The starting design is a nanobody modelled against a PLAT repeat-containing protein from Thiorhodococcus drewsii. No binding was measured, and every structure and effect described here comes from prediction.

Target: MRLSPQQEINPSPFPLNVSQVQVPNGKYVKTGANVWSEYDASGKPTYKFRETNRDAWSVYLNDPSRNVQLQLDLHRKWVSYGEDGGPKRDLYRITSAKG

Starting nanobody: QVQLQESGGGLVQPGGSLRLSCAASGSISSILSMGWYRQAPGKQREQVATIYRGGSTKYADSVKGRFTISRDNAKNTVYLQMNSLKPEDTAVYYCNALYLSRGQQLDKSWGQGTQVTVSS

Co-folded model of the target and the binder:
């Protein structure tokens, strides 16, 4: 017996369909087919990224203007950064995400 | 918000050495990397050397074995020791820094550049 037919509450957006990721000091928003835009806490656009890949856990971004790579890790709830293709380190906690 | 002050450029003969310095100041929460790019007349700006927060480094192939980047964390200062200089090293050298501001925003700053001229 099921307790009640609650609306099946979809878990937080899956990495394969996420289009917005919130962090304490701003957000990342998919603004084109392979383009994400970063916004600061006041809503001002700051940087753009090219989406290079995604998988079941994460969206992967590259900003060649700074040679910075981001991983939007929806499983661990962290945005991580790397430079020049090197190892990534956790940068910002993900506070929410939308599909 | 972050200012970078370069020094140490100048005129030197081939085979000579120079040491560049770059100090970061301003509203900095932490420096994630500092490094040097260069631009010669008629060429694109190219990465020369970068030192990352953990101490690892990356060099352009053309300078490996001749240039050494180092850092003084207490002073937010990076140095580029340039040995065995060649005329091809003639360029304006720009310092850069990737950092977190006090608002925790990831940002990048550039210095105004210092001229290095290698000629006989």
């Amino acid at each position: 017996m099921r307790l009640s037919p609650q609306q099946e509450i979809n878990p937080s957006p899956f990495p394969l369909n996420v289009s917005q990721v919130q962090v304490p000091n701003g957000k990342y928003v998919k603004t084109g087919a392979n383009v994400w835009s970063e916004y600061d806490a006041s809503g001002k656009p700051t940087y753009k990224f090219r989406e290079t890949n995604r998988d079941a856990w994460s969206v992967y971004l590259n900003d060649p203007s700074r040679n910075v790579q981001l991983q939007l890790d929806l499983h661990r709830k962290w945005v991580s950064y790397g430079e020049d293709g090197g190892p990534k380190r956790d940068l910002y906690r993900i506070t929410s995400a939308k599909g | 918000q972050v200012q970078l002050q370069e020094s140490g450029g100048g005129l030197v003969q081939p085979g000579g050495s120079l040491r560049l310095s770059c100090a970061a100041s301003g509203s900095i929460s932490s420096i994630l990397s500092m490094g040097w790019y260069r631009q010669a007349p008629g060429k694109q700006r190219e990465q020369v050397a970068t030192i990352y927060r953990g101490g690892s480094t990356k060099y352009a192939d053309s300078v490996k074995g001749r240039f050494t980047i180092s850092r003084d964390n207490a002073k937010n200062t990076v140095y580029l020791q340039m040995n065995s200089l060649k005329p091809e090293d003639t360029a304006v050298y720009y310092c850069n820094a990737l950092y977190l501001s006090r608002g925790q925003q990831l940002d990048k700053s550039w210095g105004q550049g210092t001229q290095v001229t290698v000629s006989s």

Numbering is sequential along each chain, not by an antibody scheme. The binder's CDR3 makes most of the contact. Its Leu98 lies against target Val68 and Glu83, and its Leu100 and Leu106 against Leu91. The backbones of its Gln104, Leu106 and Lys108 region, together with nearby side chains, form hydrogen bonds to target Asn25, Glu38, Tyr47, Arg66 and Tyr92. In CDR1, Leu32 rests on target Tyr81, while Ser33 and CDR2's Tyr52 meet target Glu83. Each step below alters the binder, starting from the current lead, the best design so far.

What happens with Leu32Thr and Leu100Val? The pair is predicted to weaken binding. The variant cannot be placed reliably, but shorter, beta-branched side chains may fail to reach target Tyr81 and Leu91 as the leucines do.

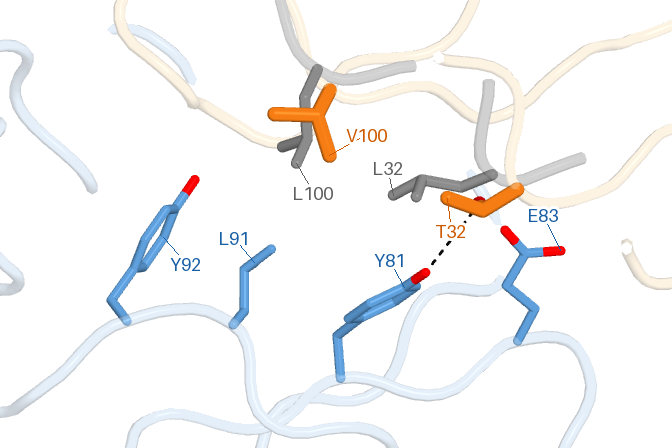
Leu32Thr and Leu100Val near target Tyr81 and Leu91, with old side chains gray, new ones orange and target residues blue. Only one of the repeated predictions is pictured each time, with dashes for its possible hydrogen bonds; the text counts only contacts that most of the models share.

How do Leu98Ala and Leu100Tyr fare? They score far below the current lead, with no dependable pose. Alanine removes most of the side chain covering target Val68, and tyrosine adds bulk beside Leu91. Either could be responsible.

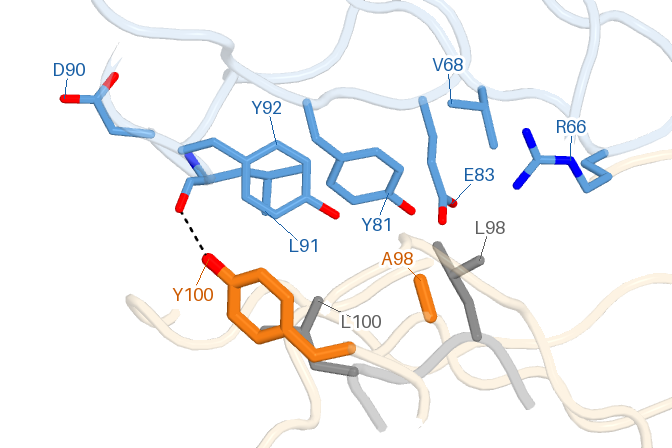
Leu98Ala and Leu100Tyr with target Val68, Glu83 and Leu91.

What about Leu100Val with Leu106Asp? This ranks much worse, and the binding mode becomes uncertain. Both leucines touch target Leu91, a nonpolar surface where burying aspartate's charge would probably be costly.

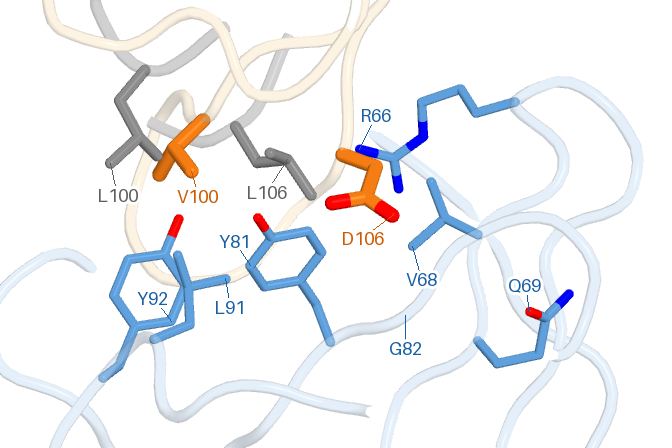
Leu106Asp and Leu100Val, laid onto the earlier design's pose, near target Arg66, Leu91 and Tyr92.

What follows from Tyr52Asn and Asp107Tyr? They are predicted to be strongly deleterious. One removes a ring lying against target Glu83, and the other replaces the carboxylate that hydrogen-bonds to target Tyr47. No convincing complex emerges to show which matters.

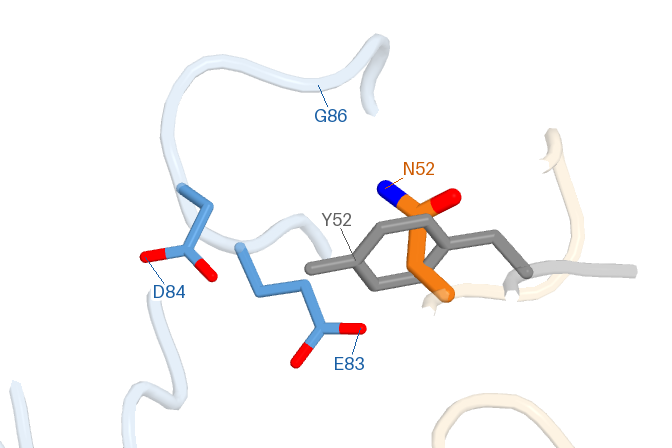
Tyr52Asn beside target Glu83 and Asp84.

How do Ser33His and Lys108Gln compare? The variant ranks worse, and its placement is doubtful. Histidine may be too large to copy serine's hydrogen bond to target Glu83, while glutamine removes the charge from a side chain running along target Arg66.

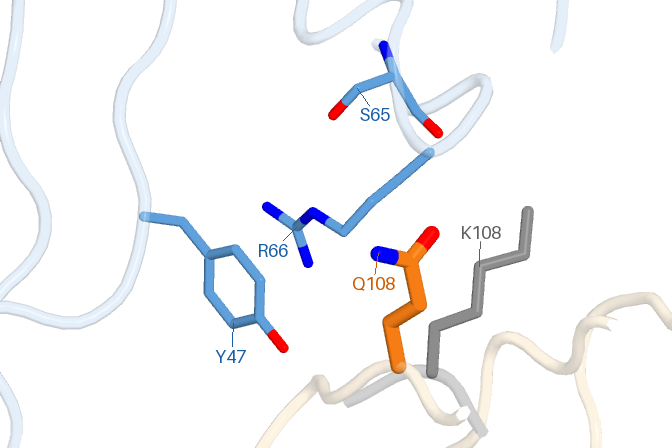
Lys108Gln near target Tyr47 and Arg66.

What does Lys108Arg do alone? It is predicted to strengthen binding greatly. Arginine keeps the contact with target Arg66 and the hydrogen bond to its backbone, and adds a salt bridge to target Glu83. Its longer reach and broad charged tip probably explain the gain, which comes even though binder Leu98 loses touch with Glu83. This becomes the current lead.

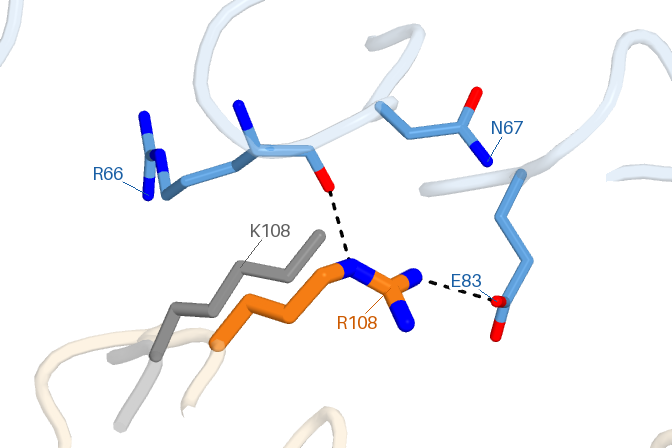
Lys108Arg with target Arg66, Asn67 and Glu83.

What is the effect of Thr50His and Lys58Leu in CDR2? Together they score far below the current lead. Both original residues only graze target Asp84. Histidine now brushes Glu83, and leucine settles against target Gly85. Losing a positive charge near this acidic loop may hurt, but such light contacts explain little.

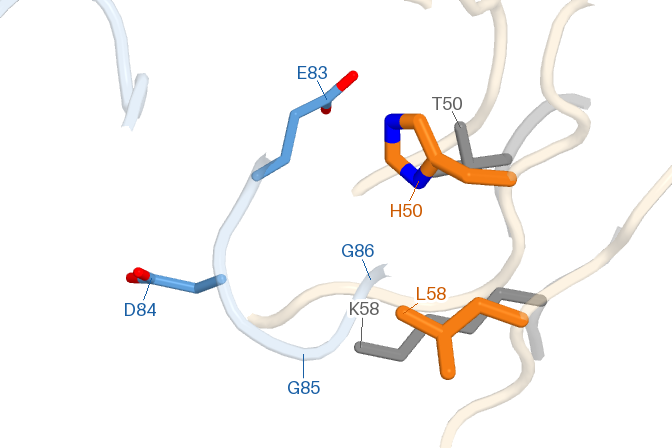
Thr50His and Lys58Leu beside target Glu83, Asp84 and Gly85.

What if Tyr52Asn is paired with Gly103Phe? The result ranks far worse and has no trustworthy pose. The ring against target Glu83 is gone, and a bulky residue replaces a flexible glycine near target Asn25, possibly straining CDR3.

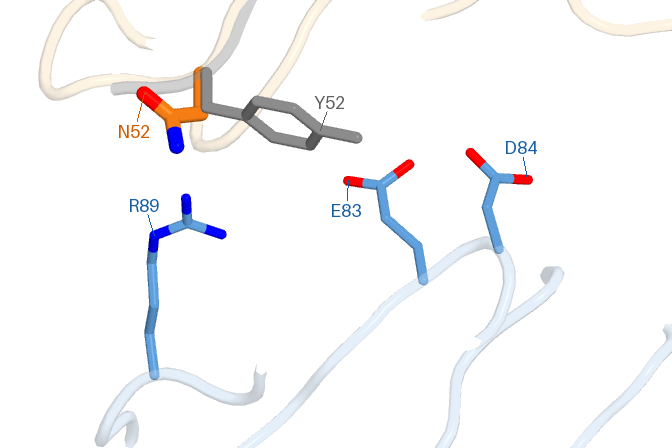
Tyr52Asn, laid onto the earlier design's pose, near target Glu83, Asp84 and Arg89.

And Tyr52Asn with Leu100Lys? These substitutions are predicted to weaken binding sharply. Asparagine finds no lasting partner, whereas lysine still lies against target Leu91. Binder Leu106 gains contact with Tyr81, but the hydrogen bonds from binder Gln104 to Asn25 and Gln105 to Glu38 disappear, suggesting that CDR3 shifts.

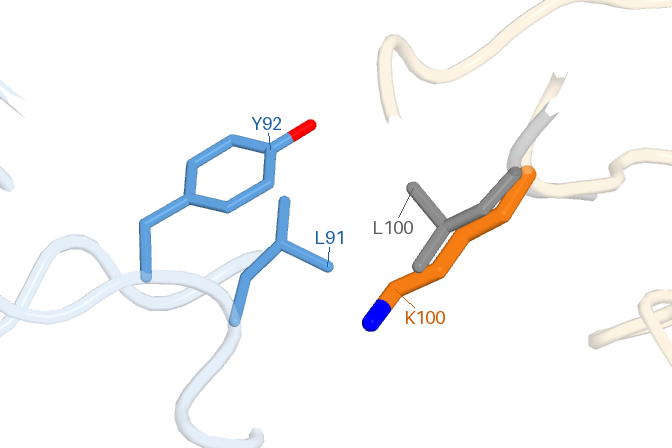
Leu100Lys beside target Leu91 and Tyr92.

Where do Leu100Glu and Leu106Val leave the design? It scores far lower, without a settled binding mode. Glutamate brings charge to target Leu91, and valine may be too short to span Val68 and Leu91 as Leu106 does in the current lead.

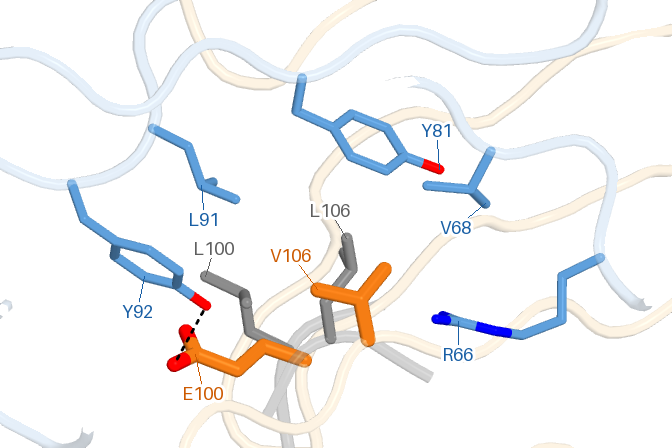
Leu100Glu and Leu106Val with target Val68, Leu91 and Tyr92.

What comes of Leu32Pro and Leu106Arg? The combination is predicted to be highly deleterious, and its pose is unresolved. Proline may distort CDR1 beside target Tyr81, while arginine puts charge on a nonpolar patch near the target's own Arg66.

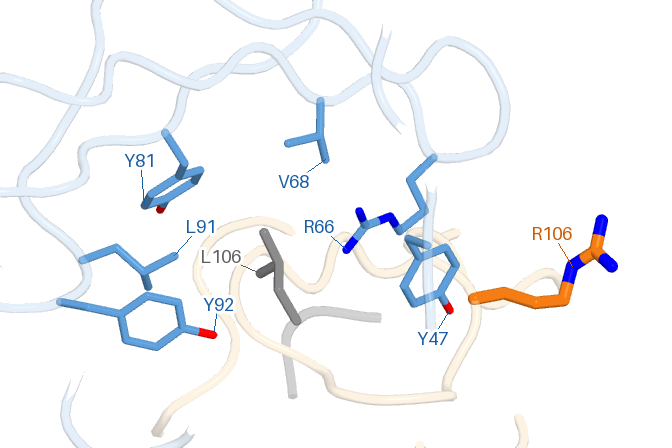
Leu106Arg, laid onto the earlier design's pose, near target Arg66, Val68 and Leu91.

How does Tyr52Gly do with Leu100Tyr? It ranks far worse, again with no reliable placement. Glycine leaves no side chain to meet target Glu83, and tyrosine may crowd Leu91. Both positions have changed only in pairs, so their costs remain entangled.

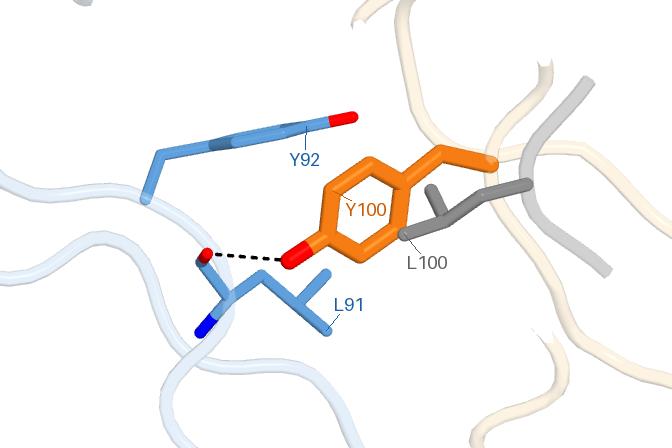
Leu100Tyr beside target Leu91 and Tyr92.

What do Leu100Val and Asp107Gly bring? They score far below the current lead. Valine hardly reaches target Leu91, and glycine gives up the hydrogen bond and close fit to target Tyr47. Binder Gln105 also loses Glu38 and Leu106 loses Val68, as though the whole loop has loosened.

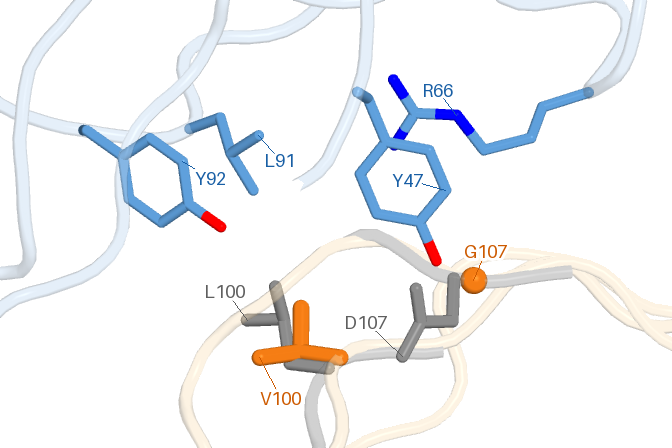
Leu100Val and Asp107Gly with target Tyr47, Arg66 and Leu91.

What happens with Leu98Phe and Gln104Glu? The pair is predicted to be beneficial and becomes the current lead. Phenylalanine covers target Val68 and Tyr81, as leucine did, and extends to Glu83. Glutamate keeps the backbone hydrogen bonds to target Asn25 and Tyr92. The broader ring is a plausible cause, though neither substitution is tested alone.

The surroundings adjust too. Binder Tyr37 meets target Asp84, Arg108 forms a salt bridge to Asp84, and Leu106 reaches Tyr81. Meanwhile, binder Tyr52, Leu100 and Asp107 lose their packing against Glu83, Leu91 and Tyr47, respectively.

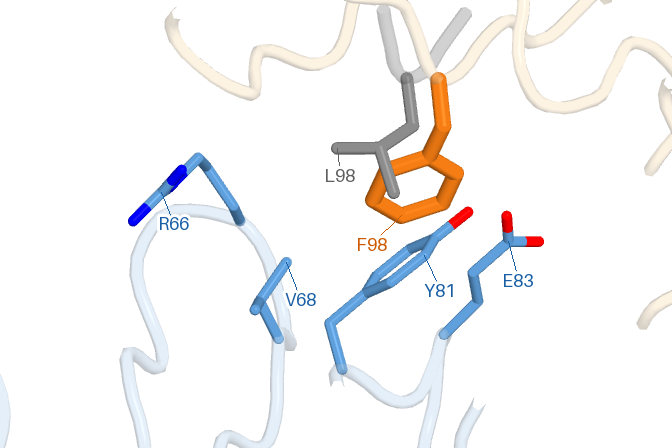
Leu98Phe with target Val68, Tyr81 and Glu83.

How do Tyr52Trp and Gln105Ile perform? They rank better and are carried forward. Tyrosine had come to rest on target Arg89. Tryptophan keeps that contact while also lying against Glu83 and hydrogen-bonding to it. Isoleucine gives up glutamine's hydrogen bond to target Thr46 but covers more surface, touching Glu38 and Asp40 as well as Thr46 and Tyr47. Either broader fit could account for the gain.

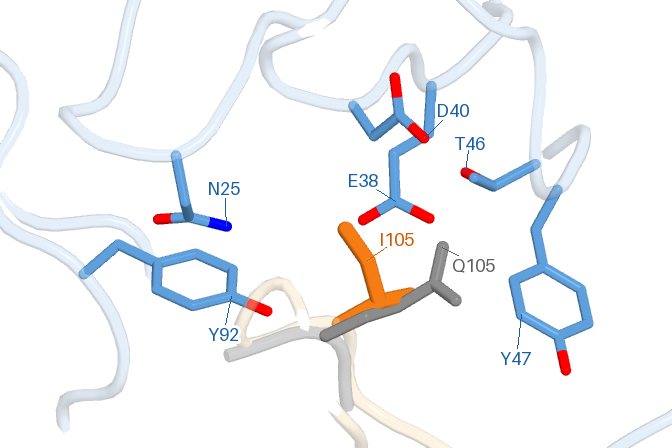
Gln105Ile among target Glu38, Asp40, Thr46 and Tyr47.

What about Phe98Tyr with Ile105Met? This is predicted to weaken binding considerably. Tyrosine keeps the contacts with target Val68 and Glu83 and adds a hydrogen bond to the Arg66 backbone. Methionine, however, leaves target Asp40, Thr46 and Tyr47 for Asn25 and Tyr92, and binder Glu104 loses its backbone bond to Asn25. That rearrangement may be the cost, though burying tyrosine's hydroxyl could also contribute.

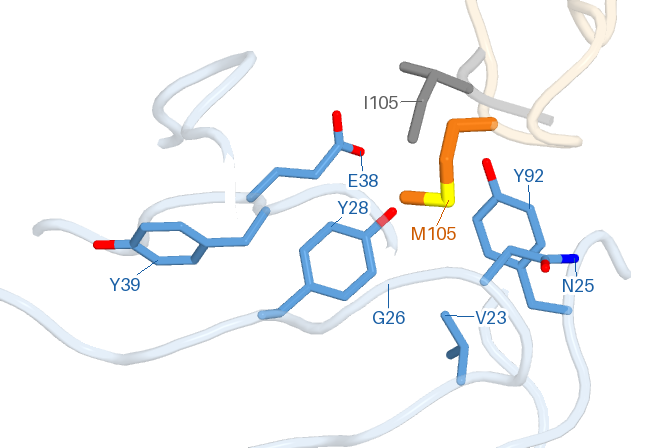
Ile105Met near target Asn25, Glu38 and Tyr92.

What do Gly103Arg and Asp107Gly change? They are predicted to be neutral, so the current lead stays. Where glycine only skimmed target Asn25, arginine forms a salt bridge to Asp40, but it also approaches the like-charged Lys44. Position 107 loses its hydrogen bond to target Tyr47. New contacts from binder Ser56 to Arg89 and Leu100 to Tyr92 bring no net gain.

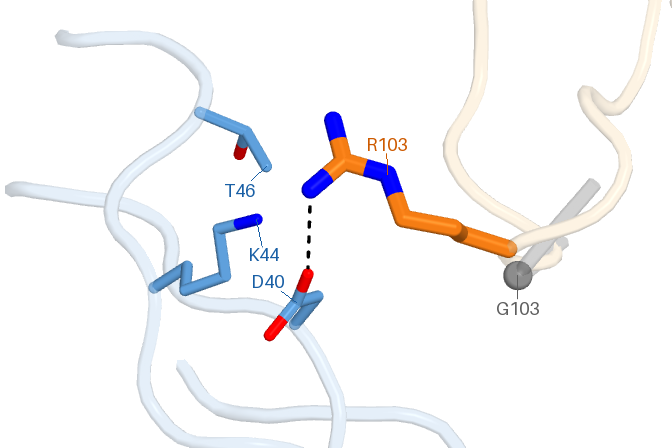
Gly103Arg with target Asp40, Lys44 and Thr46.

What does Asp107Gly do by itself? It scores about level with the current lead and is not kept. Glycine makes only faint contact with target Tyr47 and Arg66, so aspartate's hydrogen bond appears dispensable here. This implies that Gly103Arg adds little. It also points to Leu100Val as the cause of the earlier loss with Asp107Gly, although the background differed.

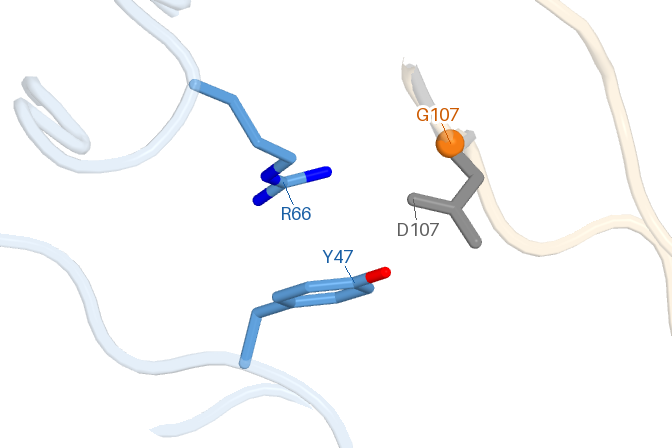
Asp107Gly beside target Tyr47 and Arg66.

The best design overall carries Tyr52Trp, Leu98Phe, Gln104Glu, Gln105Ile and Lys108Arg. It ranks far better than the start, and its interface is predicted with confidence.

Final nanobody: QVQLQESGGGLVQPGGSLRLSCAASGSISSILSMGWYRQAPGKQREQVATIWRGGSTKYADSVKGRFTISRDNAKNTVYLQMNSLKPEDTAVYYCNAFYLSRGEILDRSWGQGTQVTVSS

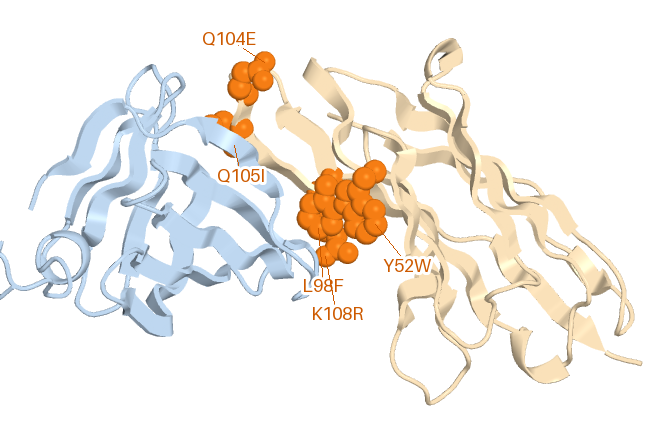
The final complex, with the target pale blue, the binder pale orange and side chains that differ from the start as orange spheres.

For this target, the predictions favor a CDR3 that covers the strand residues Val68, Tyr81 and Leu91 with nonpolar side chains, chiefly binder Phe98 and Leu106, helped by Leu32 from CDR1. Backbone hydrogen bonds from binder positions 104 and 106 hold the loop to target Asn25, Arg66 and Tyr92, and a branched, nonpolar Ile105 suits the surface around target Thr46 and Tyr47. The target's acidic Glu83 and Asp84 call for a positive charge and hydrogen-bond donors: binder Arg108, the only gain isolated to one substitution, along with Ser33, Tyr37 and a large aromatic Trp52.

The predictions argue against small residues at binder position 52, charged or shorter ones at 106, replacing Leu100, and combining Tyr98 with Met105, though all of this evidence comes from paired substitutions. Position 107 tolerates glycine in the best design, and an extra salt bridge or hydrogen bond does not by itself ensure stronger predicted binding.